# Design review: nanobody substitutions against a peptidyl-prolyl cis-trans isomerase

The target is a peptidyl-prolyl cis-trans isomerase from Adhaeribacter.

Target sequence: MAKWIGNIFFCLWLALSAAYAQTDTTVTASGIKYVILQQGTGAKPTKNAQVRVNFTGKFKDGHIFDTSALDKKPLKVRLGRGEIIPAWEEILSLMQTGTKLIMVVPAQLGYGDKGLLSDEDGYTVPPGSDLIFEIELVDIKK

Starting nanobody, numbered sequentially along the chain: QVQLVESGGGLVQAEGSLRLSCLVSGDTIATKIIGWYRQAPGKQREFVARIRAMGTKEYADSVRGRFTISKDNSKKTLYLQMGSLQPEDTAVYYCRLYSYGRYWGQGTQVTVSS

Predicted starting complex, target first:
Amino acid sequence: MAKWIGNIFFCLWLALSAAYAQTDTTVTASGIKYVILQQGTGAKPTKNAQVRVNFTGKFKDGHIFDTSALDKKPLKVRLGRGEIIPAWEEILSLMQTGTKLIMVVPAQLGYGDKGLLSDEDGYTVPPGSDLIFEIELVDIKK
Amino acid sequence: QVQLVESGGGLVQAEGSLRLSCLVSGDTIATKIIGWYRQAPGKQREFVARIRAMGTKEYADSVRGRFTISKDNSKKTLYLQMGSLQPEDTAVYYCRLYSYGRYWGQGTQVTVSS
Repeated sequence: MAKWIGNIFFCLWLALSAAYAQTDTTVTASGIKYVILQQGTGAKPTKNAQVRVNFTGKFKDGHIFDTSALDKKPLKVRLGRGEIIPAWEEILSLMQTGTKLIMVVPAQLGYGDKGLLSDEDGYTVPPGSDLIFEIELVDIKK
Repeated sequence: QVQLVESGGGLVQAEGSLRLSCLVSGDTIATKIIGWYRQAPGKQREFVARIRAMGTKEYADSVRGRFTISKDNSKKTLYLQMGSLQPEDTAVYYCRLYSYGRYWGQGTQVTVSS
């Protein structure tokens, strides 16, 4: 009775985990983990493209540290000029226009062991923080 | 050593425009938080505008729609384009960078006459 129930419960748990793991989870060679929430059909950016993105960035505990919603418009960014964190350089180059995804960014592709100080006390990004982004590639500018 | 040097201040008539610059030496400004604060005579220093680490922009309500913050990462320069200036915008304007340390510039005077 107990062994049979335990085996069913374990198999059910593994099946649910496998189903979630099979829903487009990808790990890049650099260590970005992402899941496509909405697949776009437009062009991918070229290496020096200027693009517009919607995003929300948060920590693992769910606190939001930044979001394009504060400006009520997509953020304009340039690829290939070292003006954005390395994870964004990589992921945006892989996205077709119209794609929305969620990604987990290891700290070394974000702000590393140094983090970023806040204006007053403490940190805007604590040292060693992995970051979670929901990001949508809205369009490519010339 | 990180240094921030503001320029572009001066005397301007009400409704006029002015562009401030802040040159940063000793550090890069991409992916960091950089912005403008101001201090009017007899008042505490107050936030004006900033560019967050991801590149999003934030403005104080008193300047939203009139001021535009921007930067040039290759020139390590922060800008504040100020339009529709009013006498209450009179202040010393300070550049502020936070990265692995927190830094202030020495300020540039902006005076708006009626």

The structures and binding outcomes below all come from a structure prediction model; no assay has tested them.

## T28N

The T28N substitution, in CDR1, was predicted to impair binding severely, so the starting design remained the incumbent. Thr28 of the binder had no steady contact with the target, and the model could not settle on a placement for the mutant. Both side chains are polar and uncharged, and the contacts do not explain so large a loss.

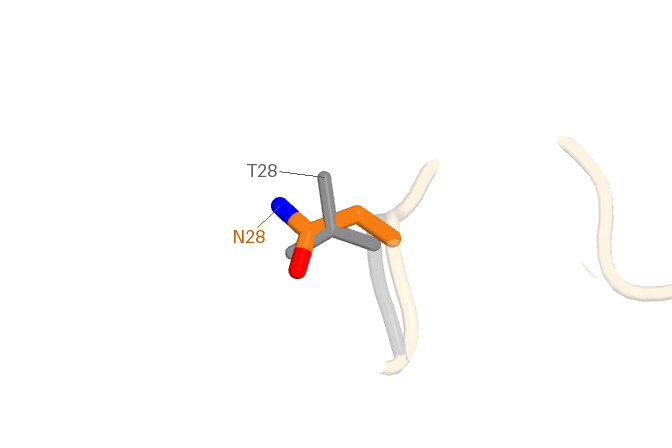
Close-up of T28N, with the old side chain in gray and the new one in orange; no residue of the target, which is shown in blue, lies close enough to be drawn. Each close-up shows one of several predicted models, with close polar atoms joined by dashes; the description keeps to bonds found in a majority of the models.

## G55K and G101A

Pairing G55K in CDR2 with G101A in CDR3 was predicted to impair binding, and the incumbent stayed. In the incumbent, the binder's Gly55 only grazed target Leu75, and its Gly101 only grazed target Leu117. Lys55 added a slight touch on target Asp66, while Ala101 lost its contact. The nanobody also sat differently on the target, so the loss cannot be assigned to either substitution.

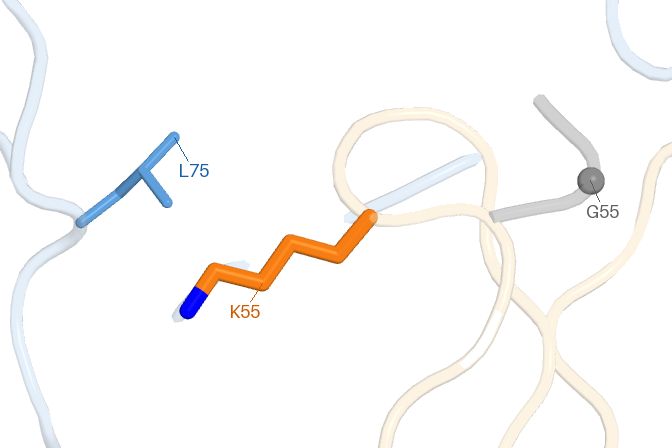
Close-up of G55K in the binder, with Leu75 of the target.

## A30R and R102K

A30R in CDR1 together with R102K in CDR3 was predicted to impair binding severely; the incumbent was unchanged. Ala30 had rested against target Glu83. Arg102 had packed against target Leu117 and made side-chain hydrogen bonds to the backbone of Ser118, Asp119, Glu120 and Gly122. The mutant had no reliable predicted placement. Lysine keeps the positive charge but has fewer hydrogen-bonding groups than arginine, which may have mattered at position 102, though A30R could equally be responsible.

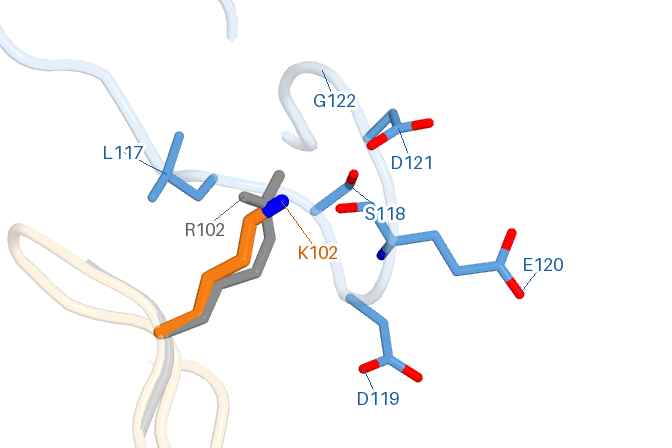
Close-up of R102K in the binder, with target residues Leu117, Ser118, Asp119, Glu120, Asp121 and Gly122.

## M54L

M54L, a single substitution in CDR2, was predicted to impair binding severely, and the incumbent was kept. The binder's Met54 sat among target residues Phe55, Phe65, Asp66, Ile85, Trp88 and Phe133, a largely aromatic and greasy setting. With leucine there, the model found no dependable placement. Leucine is also hydrophobic, so the likelier issue is shape: its side chain is shorter and branched, and may fill this site less well.

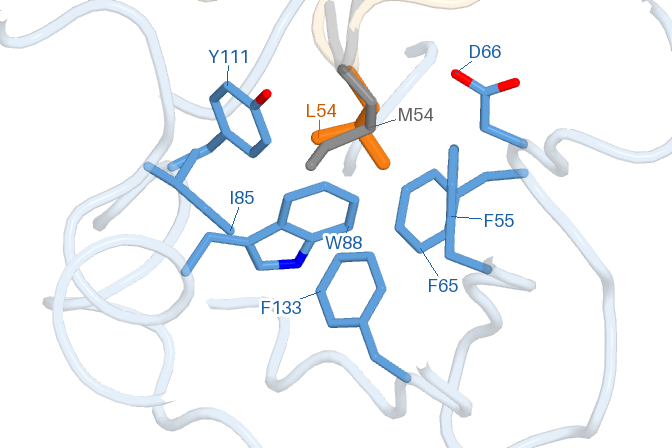
Close-up of M54L in the binder, with target residues Phe55, Phe65, Asp66, Ile85, Trp88, Tyr111 and Phe133.

## T31G and R96F

Combining T31G in CDR1 with R96F in CDR3 was predicted to impair binding severely, leaving the incumbent in place. Thr31 had packed against target residues Ile84, Ile85 and Tyr111. Arg96 had formed a salt bridge with target Asp119 and a hydrogen bond to that residue's backbone. No trustworthy placement emerged for the mutant. Phenylalanine has no charge with which to answer Asp119, a plausible part of the loss, but glycine also removed the side chain at position 31.

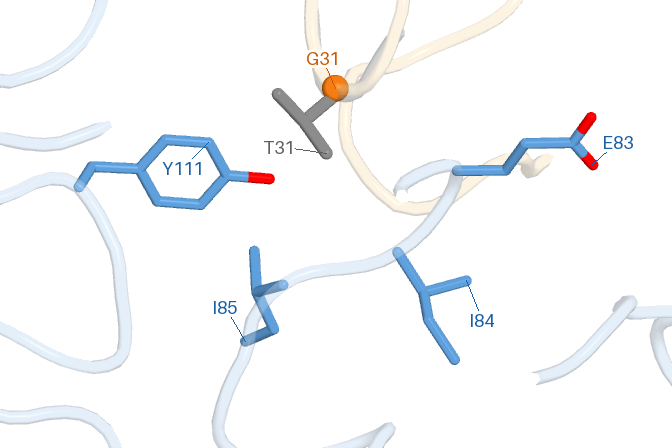
Close-up of T31G in the binder, with target residues Glu83, Ile84, Ile85 and Tyr111.

## T31A, M54R and R96P

The mutant carrying T31A in CDR1, M54R in CDR2 and R96P in CDR3 was predicted to impair binding severely, and it was not carried forward. These substitutions touched the contact with target Ile84, Ile85 and Tyr111, the greasy site around Met54, and the charge pairing with target Asp119. The model again gave no firm placement. Putting a charged arginine among aromatic residues may have been costly, but the three effects cannot be separated.

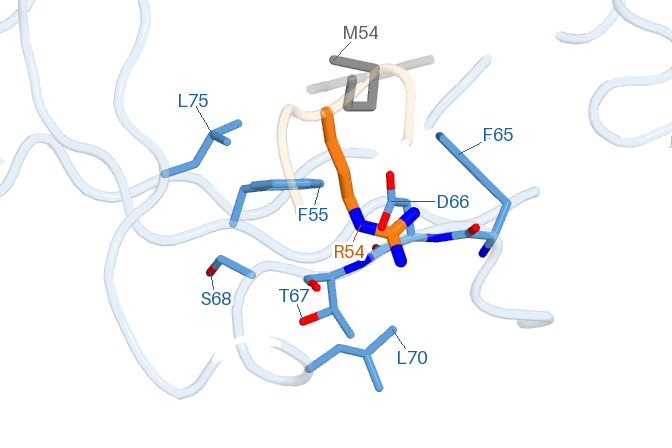
Close-up of M54R in the binder, with target residues Phe55, Phe65, Asp66, Thr67, Ser68, Leu70 and Leu75.

## M54L, S99V and Y100P

M54L in CDR2, joined by S99V and Y100P in CDR3, was predicted to impair binding severely; the incumbent held. Besides the Met54 contacts, the incumbent had a backbone-to-backbone hydrogen bond between the binder's Ser99 and target Leu117, and Tyr100 packed against target Lys114. The mutant's placement was unresolved. M54L alone had already fared as badly, so this result says little about the two CDR3 substitutions.

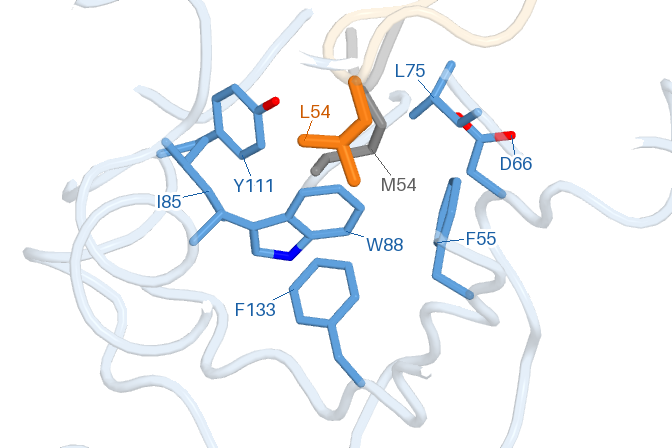
Close-up of M54L in the binder, with target residues Phe55, Asp66, Leu75, Ile85, Trp88, Tyr111 and Phe133.

## A30P, I33V and S99N

With A30P and I33V in CDR1 and S99N in CDR3, the mutant was predicted to impair binding severely, so the incumbent stood. Ala30 had lain against target Glu83, Ile33 against target Thr124, and Ser99 had shared its backbone hydrogen bond with target Leu117. The model offered no convincing placement. I33V is a mild change in size, while proline restricts the backbone, so A30P is a reasonable suspect, but nothing here isolates it.

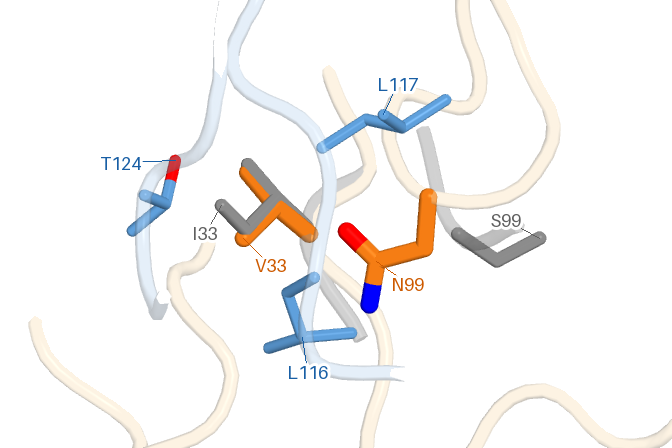
Close-up of I33V and S99N in the binder, with target residues Leu116, Leu117 and Thr124.

## K57T

K57T, in CDR2, was predicted to improve binding, and this mutant became the incumbent. Lys57 had met target Asp71 only through a hydrogen bond from its own backbone. Thr57 kept that bond and added another from its side chain to the same aspartate. The likely gain is that a short polar side chain could join an interaction the backbone was already making.

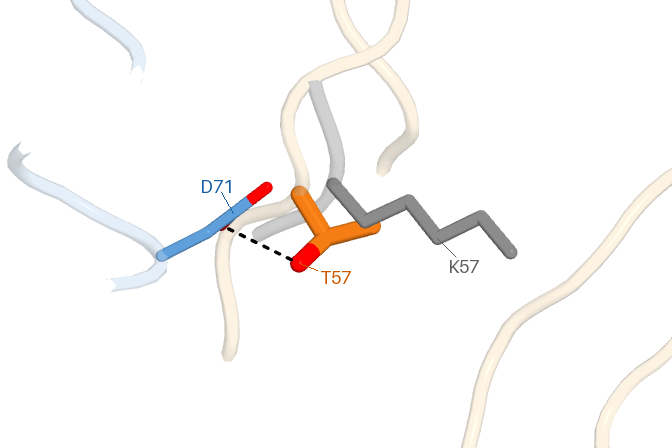
Close-up of K57T in the binder, with Asp71 of the target.

## Y100S

Y100S, in CDR3, was predicted to impair binding, and the K57T mutant remained the incumbent. Tyr100 had packed against target Lys114; Ser100 made only a glancing contact with target Leu117. Nearby, Arg96 lost its salt bridge and hydrogen bond to target Asp119, and Ser99 lost its backbone hydrogen bond with target Leu117. Ala53 gained a contact with target Leu116. The combined losses across CDR3 probably outweighed that gain.

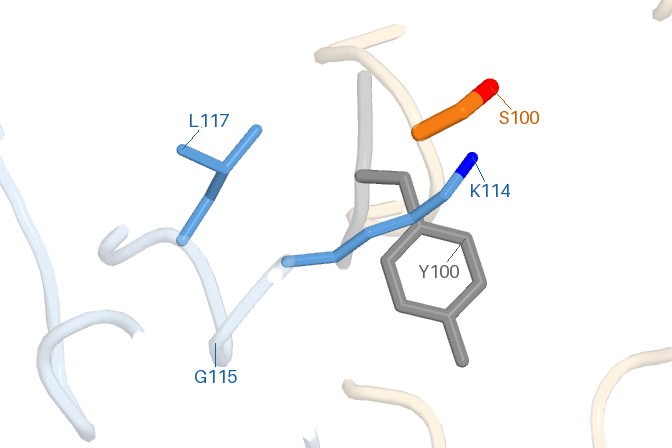
Close-up of Y100S in the binder, with target residues Lys114, Gly115 and Leu117.

## T56L, G101S and R102E

T56L in CDR2, with G101S and R102E in CDR3, was predicted to impair binding severely, and the incumbent did not change. Thr56 had packed against target Phe55 and Asp66 and hydrogen-bonded to Asp66. Gly101 had only skirted target Leu117, while Arg102 had packed on Leu117 and bonded to the backbone of Ser118, Asp119, Glu120 and Gly122. The model could not place the mutant with confidence. Glutamate brings a negative charge to a stretch of the target rich in acids, a plausible source of repulsion, but the three substitutions were not tested apart.

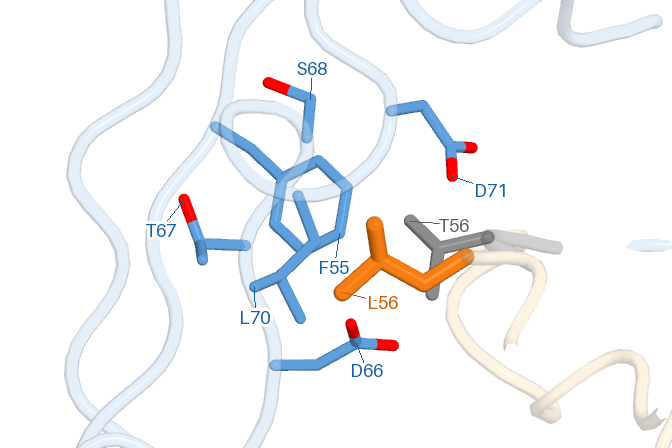
Close-up of T56L in the binder, with target residues Phe55, Asp66, Thr67, Ser68, Leu70 and Asp71.

## I33N and Y98V

I33N in CDR1 with Y98V in CDR3 was predicted to improve binding, and the pair was carried forward into a new incumbent. Ile33 had packed against target Leu116, whereas Asn33 only brushed target residues Leu116, Leu117, Asp119 and Thr124. Val98 kept the tyrosine's contacts with target Leu117 and Asp119 but gave up Ser118. Elsewhere, Ala53 gained target Leu116, while Met54 lost target Ile85, Arg52 lost its packing on target Asp66, and Arg96 lost its salt bridge with target Asp119. On balance these contacts do not explain the improvement, and the two substitutions were not tested apart.

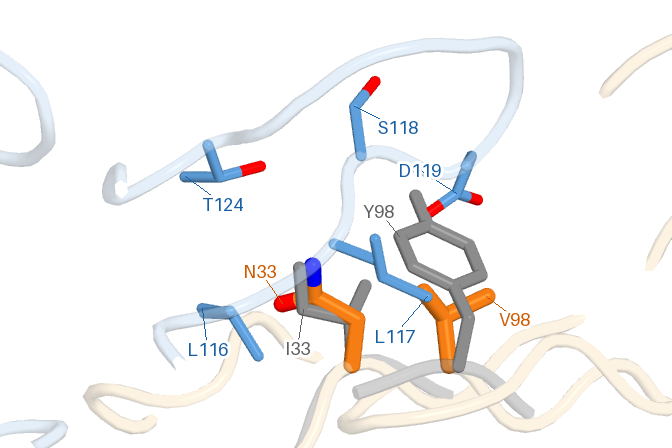
Close-up of Y98V and I33N in the binder, with target residues Leu116, Leu117, Ser118, Asp119 and Thr124.

## R52V and G101N

R52V in CDR2 plus G101N in CDR3 was predicted to leave binding about the same, and the incumbent was retained. Val52 lost the salt bridge that Arg52 had made with target Asp66 and merely skimmed that residue. Asn101, like Gly101, made only slight contact with target Leu117. Arg50 gained packing on target Asp119, Thr56 gained packing on target Asp71, and Arg102 gained a hydrogen bond to the backbone of Asp119. Those additions may have offset the lost charge pairing.

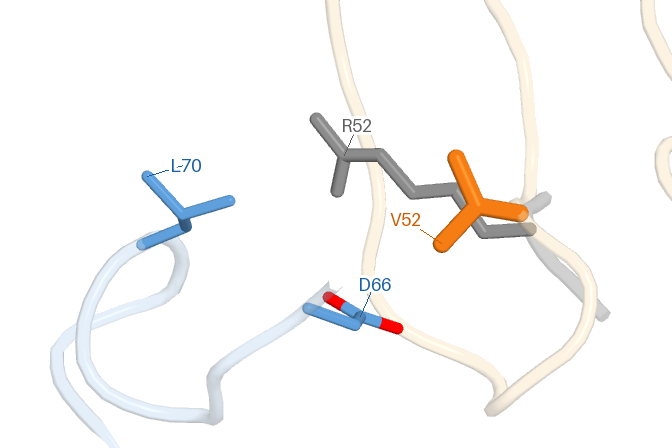
Close-up of R52V in the binder, with target residues Asp66 and Leu70.

## R52K, A53S and Y100T

R52K and A53S in CDR2, combined with Y100T in CDR3, were predicted to improve binding, and the mutant became the incumbent. Lys52 preserved the salt bridge with target Asp66. Ser53 gave up Ala53's contact with target Leu116 but kept its packing on target Tyr111 and added a hydrogen bond to it. Thr100 still packed against target Lys114, and Met54 regained target Ile85. The new polar contact at position 53 is a plausible contributor, but the substitutions arrived together and none can claim the gain.

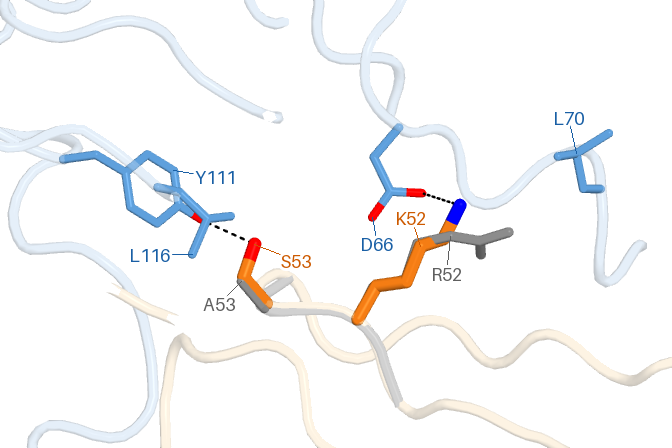
Close-up of A53S and R52K in the binder, with target residues Asp66, Leu70, Tyr111 and Leu116.

## T31R and S53V

T31R in CDR1 and S53V in CDR2 were together predicted to impair binding severely, so the incumbent stayed. Arg31 kept contact with target Ile84 and Ile85, reached target Glu83, and made a hydrogen bond to the backbone of target Gly82. Val53 packed against target Tyr111 and Leu116 but could not keep serine's side-chain hydrogen bond to Tyr111. Met54 also lost its contact with Tyr111. These losses fit the direction of the result, yet the contacts do not account for the size of the drop.

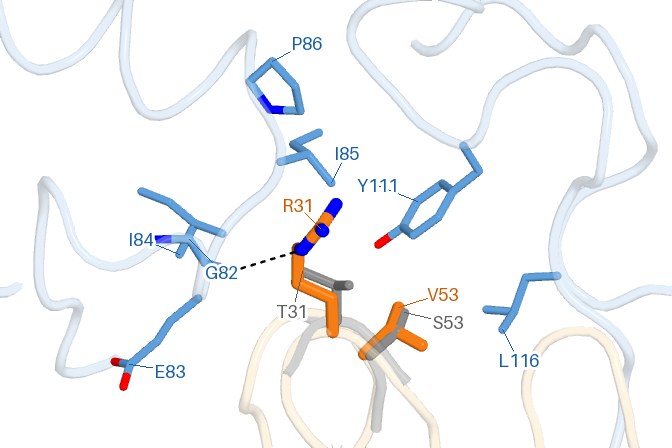
Close-up of T31R and S53V in the binder, with target residues Gly82, Glu83, Ile84, Ile85, Pro86, Tyr111 and Leu116.

## A30I

A30I, in CDR1, was predicted to impair binding, and the incumbent was kept. Ile30 still packed against target Glu83, as Ala30 had. Asn73, in the framework, gained a hydrogen bond to Glu83, and Ser53 gained target Leu116. Against that, Ser99 lost its backbone hydrogen bond with target Leu117, and Thr100 lost target Lys114. The bulkier isoleucine may have disturbed the fit of CDR3, though the contacts show only the accompanying changes.

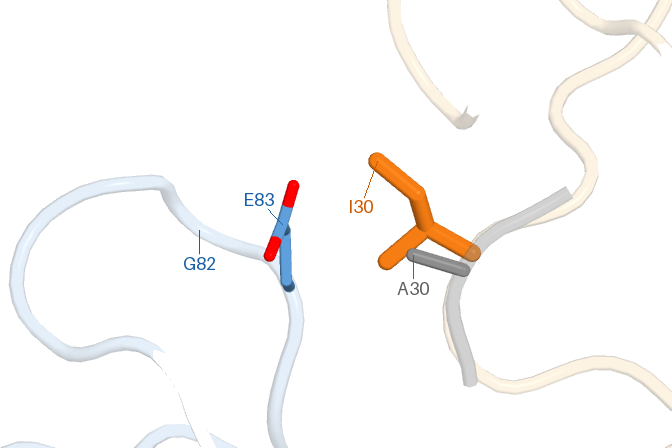
Close-up of A30I in the binder, with target residues Gly82 and Glu83.

## The final design

The best design overall was the R52K, A53S and Y100T mutant, which also carried K57T, I33N and Y98V. It was predicted to bind far better than the starting nanobody.

Final nanobody sequence: QVQLVESGGGLVQAEGSLRLSCLVSGDTIATKNIGWYRQAPGKQREFVARIKSMGTTEYADSVRGRFTISKDNSKKTLYLQMGSLQPEDTAVYYCRLVSTGRYWGQGTQVTVSS

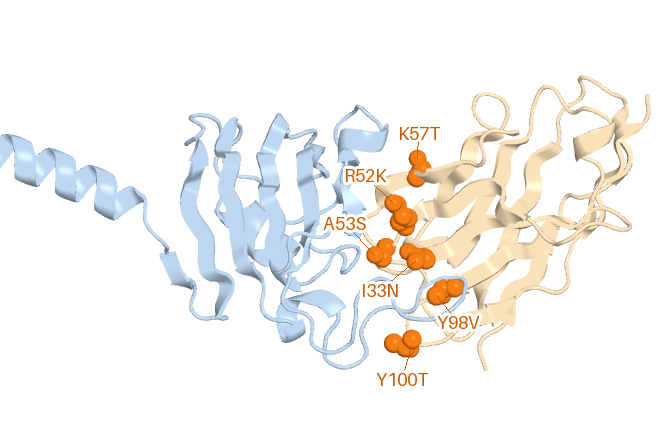
The whole final complex, with the target in pale blue, the binder in pale orange, and the side chains that differ from the start as orange spheres.

## What this target wants from a binder

The predictions favor a hydrophobic anchor at position 54, set among target residues Phe55, Phe65, Ile85, Trp88 and Phe133. Methionine is the side chain to keep: leucine alone was predicted to be severely damaging, and arginine appeared only in a failed combination.

Around that anchor, CDR2 favors polar and positively charged partners for the target's acids and Tyr111. Threonine at 57 has the clearest support, since it was tested alone and gained a bond to target Asp71. Lysine or arginine at 52 can pair with Asp66, but valine there, alongside G101N, made little difference, so that charge looks helpful rather than essential. Serine at 53 suits Tyr111, and threonine at 56 bonds to Asp66; the evidence against valine at 53 and leucine at 56 comes only from combinations.

In CDR3, arginine at 102 reaches the backbone of the target's 118 to 122 loop, and both its replacements, lysine and glutamate, failed in company with other substitutions. Arginine at 96 is best kept for Asp119, with the same caveat; its salt bridge was absent from the final design, though its hydrogen bond remained. Threonine at 100 held Lys114 where serine did not, and valine at 98 was accepted together with asparagine at 33.

In CDR1, the predictions favor a small alanine at 30 over isoleucine, and threonine at both 28 and 31, though the case at 31 rests on combinations. What to avoid, above all, is reshaping the methionine site, adding bulk at 30, or disturbing the CDR3 contacts with Leu117 and Lys114.